The surface this nanobody covered was a largely helical face of the omega subunit of DNA-directed RNA polymerase from Verrucomicrobiota. All the structures and binding outcomes described here were computed, and none was measured.

The target sequence: MKSDLVEKASEVVSDPLVLINMVSKRVRQLNSGRSPLIPTVPSMGAADIALQEIIEGKIRLTGEPING

The starting nanobody, 121 residues long: QVQLQESGGGLVQPGGSLRLSCAASGFTLSVPYDSWVRQAPGEGREWVSVIRTSDGKPYYVDSVKGRFTIARDNVKNTLYLLMDSLKSDDTAVYYCAKLARNPYGPIPFYWGQGTQVTVSS

Numbering runs sequentially along each chain and follows no antibody scheme. At the outset, the binder's Tyr33, Val50, Tyr59 and Val61 gathered around target Pro16 and Leu17. Its framework Trp47 lay against target Leu17, Ile20 and Ser24 and made a backbone hydrogen bond to Asn21. Each step edited the best design so far, called the parent.

With V50W, Y59G, L99M and G105Q, the binder was predicted to hold the target far less firmly than the starting design did. In CDR2, Val50 had touched target Leu17, and Tyr59 both Pro16 and Leu17, while the two CDR3 residues had no consistent partner. The variant could not be placed with confidence, so its contacts are unknown. Adding bulk at one CDR2 position while stripping a ring from another may have spoiled the fit, but no single edit can be blamed.

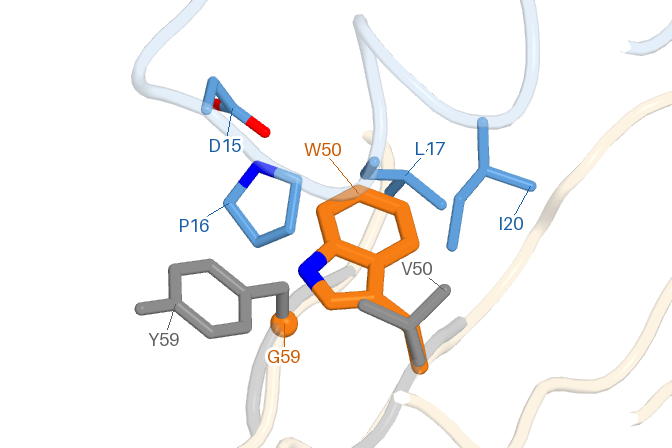
Y59G and V50W, with the variant laid onto the earlier pose, showing old side chains in gray, new ones in orange and target Asp15, Pro16, Leu17 and Ile20 in blue. In every panel, a dashed line is a polar contact in that particular model; a bond that most other predictions lack is treated as absent in the text.

The P32F variant was predicted to bind better, and it became the parent. Pro32 in CDR1 had made no lasting contact, whereas phenylalanine reached target Val6, probably burying some hydrophobic surface. Elsewhere, binder Tyr33 gained target Leu19 and binder Val61 left Leu17. The gain came even though the binder's Arg45 moved near the like charge of target Arg28.

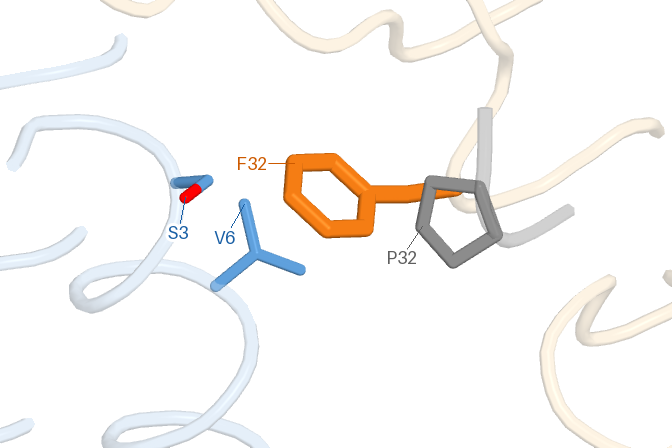
P32F beside target Ser3 and Val6.

Were the binder to take on Y33W, the expected result would be little change in binding, so the parent stayed. Tyr33 in CDR1 had rested on target Pro16, Leu19 and Ile20. Tryptophan kept the latter two and traded Pro16 for Val6 and Val23. The larger ring apparently fitted this hydrophobic patch without profiting from its reach.

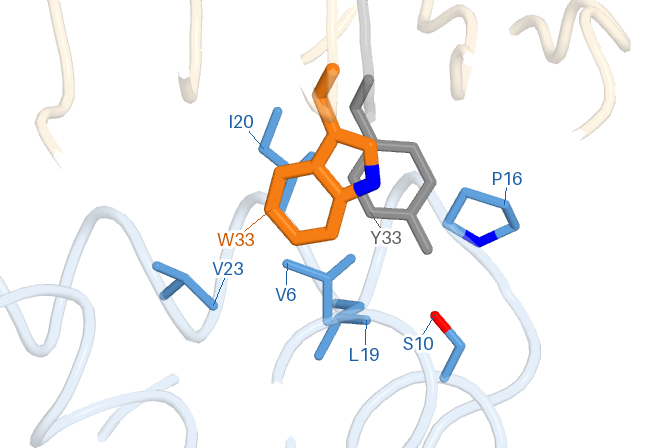
Y33W among target Val6, Pro16, Leu19, Ile20 and Val23.

With S54R in place, the modelled binder plausibly bound better, and the edit was carried forward. Ser54 in CDR2 had no regular contact, but arginine formed a salt bridge with target Glu7. A long, positive side chain could presumably span a gap that serine could not. CDR3 also adjusted, with Pro106 meeting target Gly45 and Ile107 shifting from target Leu5 to Lys2.

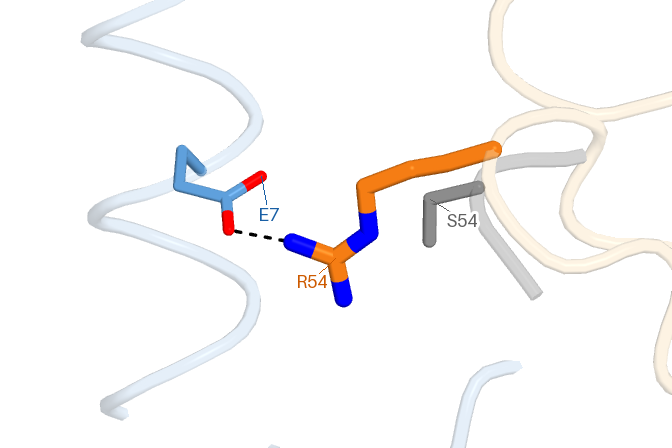
S54R and target Glu7.

With S30R, the binder held the target far less firmly in the prediction, and the edit was dropped. Ser30 in CDR1 had been unengaged. The arginine paired with target Glu7, and binder Ile107 lost target Lys2. Since the binder's Arg54 already used Glu7, the arginines may have competed for it, although the contacts hardly explain so large a loss.

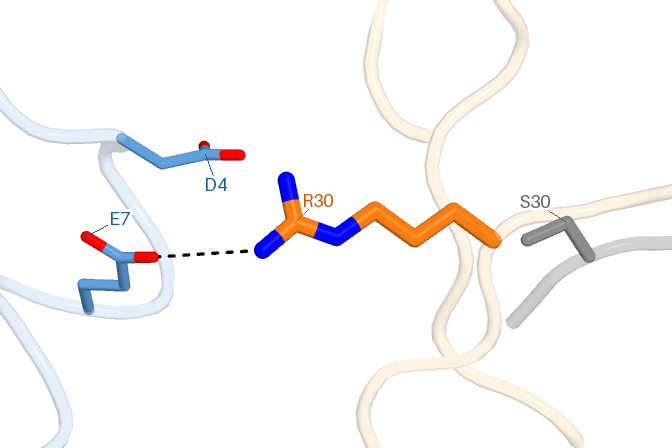
S30R near target Asp4 and Glu7.

The variant combining S30R, Y33F, P106R and P108V was computed to bind better, and all four edits entered the parent. This time Arg30 bridged to target Asp4. Phe33 retained the tyrosine's contacts with target Val6, Pro16 and Leu19 and added Ile20. In CDR3, where Pro106 had leaned on target Met44 and Gly45, Arg106 hydrogen-bonded to the backbone of Pro42 and Ser43 in the same loop. Binder Val108 only grazed target Ala47, while Ile107 gained target Leu5 and Leu51. Separate acidic partners for the binder's Arg30 and Arg54 may have helped, but this step could not divide the credit.

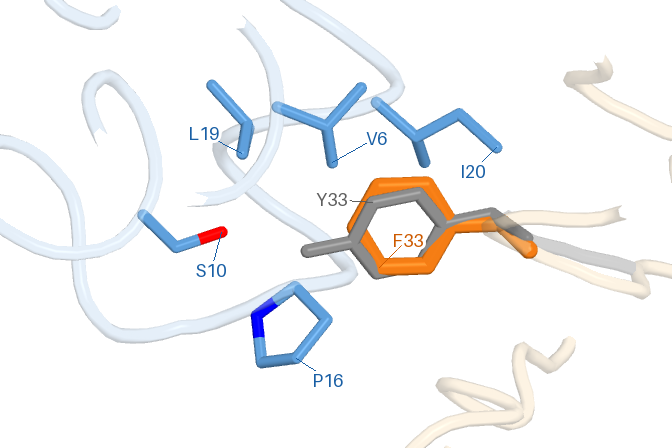
Y33F among target Val6, Pro16, Leu19 and Ile20.

Taking on R106G brought a predicted loss of binding, so Arg106 stayed. Glycine gave up the hydrogen bonds to target Pro42 and Ser43 and merely brushed Asp48. Arginine is a good donor to exposed backbone carbonyls, and this lone edit suggested that its hold on the loop mattered, though glycine may also have loosened CDR3.

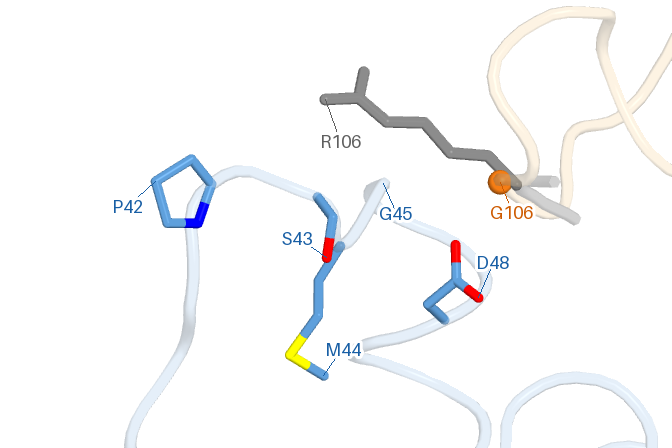
R106G beside target Pro42, Ser43, Met44, Gly45 and Asp48.

With R101H in place, the modelled binder plausibly bound about the same, and the parent was kept. Arg101 in CDR3 had only skimmed target Asp4, and histidine found no stable contact. That charge seemed to contribute little from the edge of the interface.

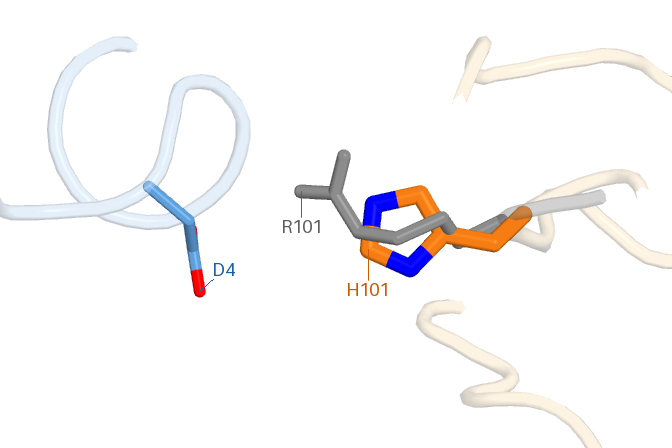
R101H near target Asp4.

With F33M, the binder was expected to hold the target about as firmly, and Phe33 remained. Methionine lost target Val6 but still covered Pro16, Leu19 and Ile20, and binder Val50 picked up Ile20 too. Together with the tryptophan result, this suggested that position 33 needed hydrophobic bulk more than any particular ring.

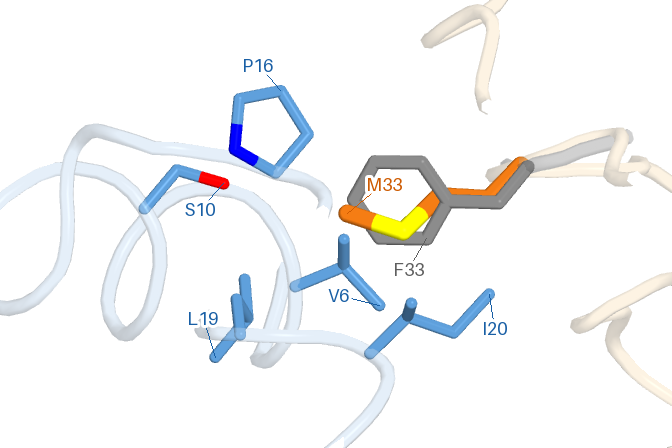
F33M among target Val6, Pro16, Leu19 and Ile20.

The Y59V variant was predicted to bind about as well and was not adopted. Valine sat against target Pro16 and Leu17 just as tyrosine had. A small nonpolar side chain therefore seemed sufficient at this CDR2 position, with little owed to the ring or its hydroxyl.

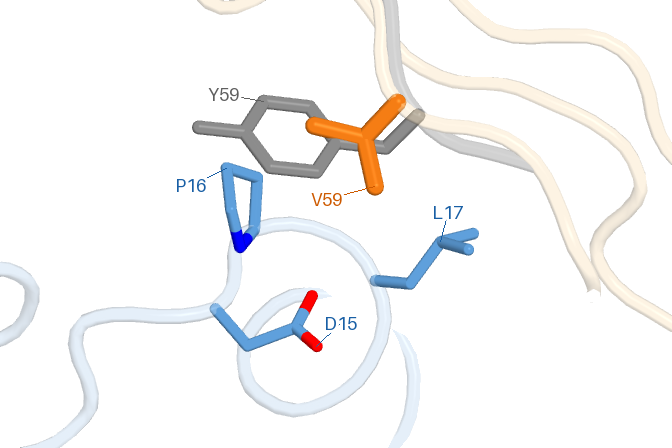
Y59V beside target Asp15, Pro16 and Leu17.

Were the binder to take on R30E, F32P, T53V and G56D, the computed result would be a loss of binding, so the parent stood. Glu30 lacked the salt bridge to target Asp4, and Pro32 kept Val6 but lost the phenylalanine's contact with Asp4. Binder positions 53 and 56 had no steady partner before or after. Added negative charge near an acidic stretch and a smaller residue at 32 were both reasonable suspects, and the latter would agree with the earlier P32F step.

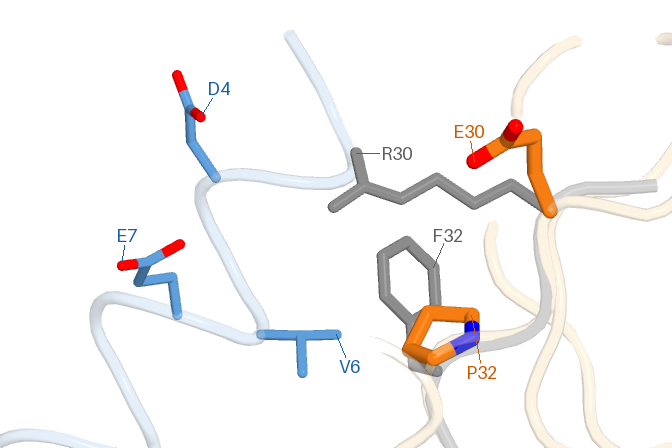
F32P and R30E near target Asp4, Val6 and Glu7.

With F32H, G105P, R106K and I107V in place, the modelled binder plausibly bound worse, and none was retained. His32 touched target Val6 but no longer Asp4, and Pro105 lost the glycine's faint contact with target Asp48. Lys106 only skirted the target loop, without the arginine's hydrogen bonds. Val107 kept target Ala47, Leu51 and the backbone hydrogen bond to Asp48, but exchanged Leu5 for Val6. Positive charge alone may not replace arginine at 106, though the other edits clouded that reading.

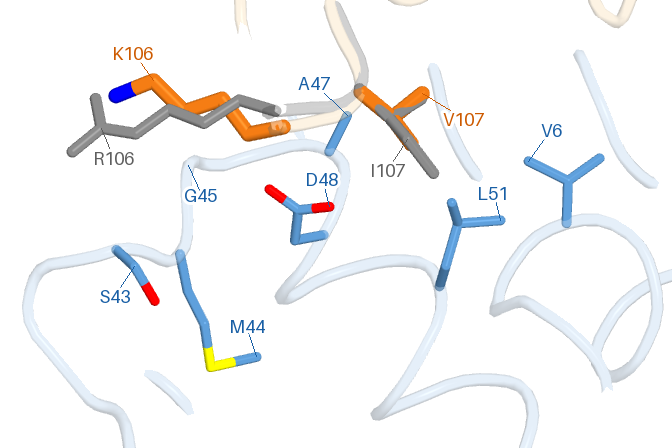
I107V and R106K among target Val6, Ser43, Ala47, Asp48 and Leu51.

With V50M, R52M, R106N and I107W, the binder was predicted to hold the target far less firmly, and the parent was unchanged. In CDR2, Met50 added target Ile20, and Met52 settled on Pro16, which arginine had only grazed. Asn106 hydrogen-bonded to target Asp48 and the Ser43 backbone but missed Pro42. Trp107 gained target Val6 while ceasing to pack against Ala47 and Asp48. Meanwhile binder Phe33 lost Val6 and Pro16, so the new side chains may have crowded it out of a good fit.

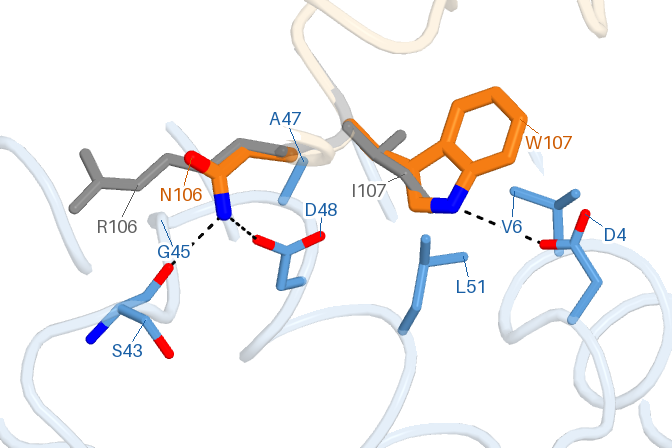
I107W and R106N among target Val6, Ser43, Ala47, Asp48 and Leu51.

The R30K variant bound about as well in the prediction, and Arg30 was kept. Lysine preserved the charge but made no persistent contact, so the salt bridge to target Asp4 vanished at no evident cost. That particular pairing was probably dispensable, however persuasive it looked in the structure.

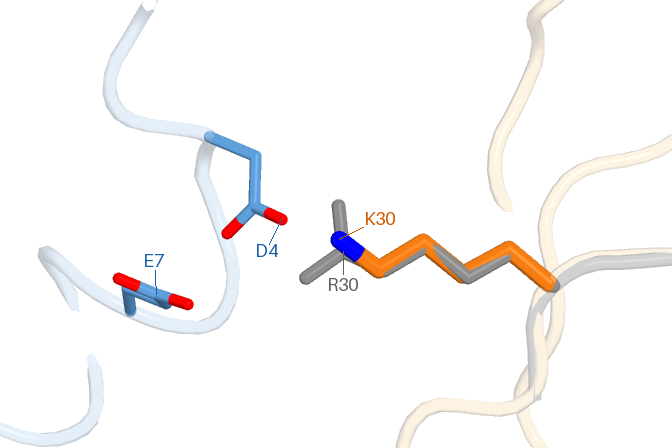
R30K near target Asp4 and Glu7.

Taking on F109I gave essentially no change in computed binding, and the parent carried on. Phe109 in CDR3 had lain along target Ile20, Val23 and Ser24. Isoleucine lost Val23, while binder Leu99 came into contact with Ile20, perhaps making up for the smaller side chain.

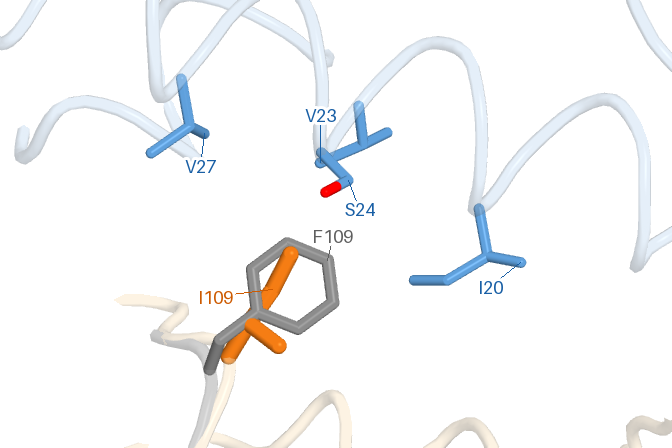
F109I beside target Ile20, Val23, Ser24 and Val27.

With F32K, S35F, R54Y and F109W in place, the modelled binder plausibly bound far worse, and the edits were discarded. Lys32 kept target Val6 and formed a salt bridge with Asp4, and Phe35 pressed on target Ile20, which serine had scarcely reached. Tyr54 touched target Glu7 and Ser10 but could not keep the salt bridge, and Trp109 lost target Val23. Binder Trp47 also came away from Asn21 and Ser24, and Phe33 from Leu19. Crowding around Ile20 and the missing Glu7 bridge were likely contributors, though neither was isolated here.

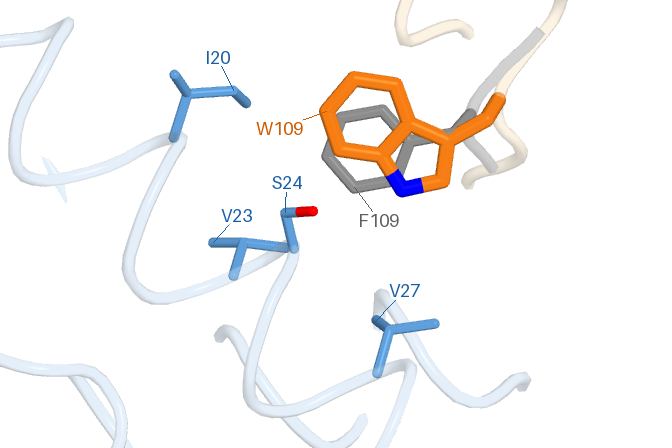
F109W beside target Ile20, Val23, Ser24 and Val27.

The best design was therefore the one made in the sixth step, carrying S30R, P32F, Y33F, S54R, P106R and P108V. It was predicted to bind far better than the start, with a confidently modelled interface.

Its sequence: QVQLQESGGGLVQPGGSLRLSCAASGFTLRVFFDSWVRQAPGEGREWVSVIRTRDGKPYYVDSVKGRFTIARDNVKNTLYLLMDSLKSDDTAVYYCAKLARNPYGRIVFYWGQGTQVTVSS

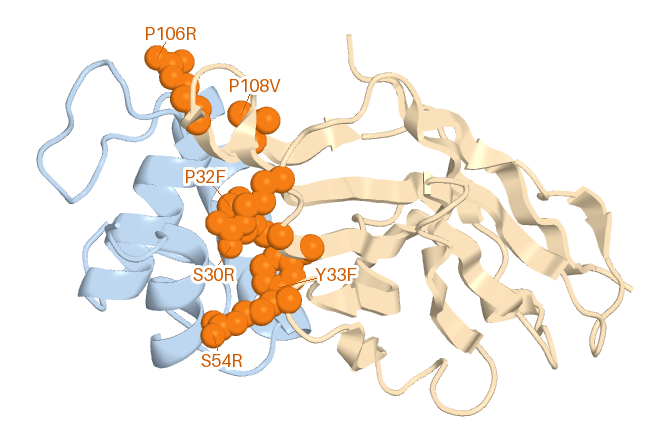
The whole final complex, with the target in pale blue, the binder in pale orange and the side chains that differ from the start as orange spheres.

The predictions favored a hydrophobic center with polar anchors at its edges. The binder's Phe33, Trp47, Val50, Tyr59 and Phe109 covered the target helix from Pro16 to Ser24, and its Ile107 lay among target Leu5, Ala47, Asp48 and Leu51. The center tolerated other nonpolar side chains one at a time, including tryptophan or methionine at 33, valine at 59 and isoleucine at 109. The clearest preferences, each supported by a lone edit, were phenylalanine at 32 against target Val6, arginine at 54 paired with target Glu7, and arginine at 106 bonding to the backbone of target Pro42 and Ser43. Position 30 accepted either arginine or lysine in the final setting.

The predictions disfavored glycine at 106 and a second arginine drawn to Glu7. On the less certain evidence of combined edits, they also disfavored adding acidic residues to CDR1 and CDR2, or loading the center with bulky side chains whose new contacts came at the expense of established ones.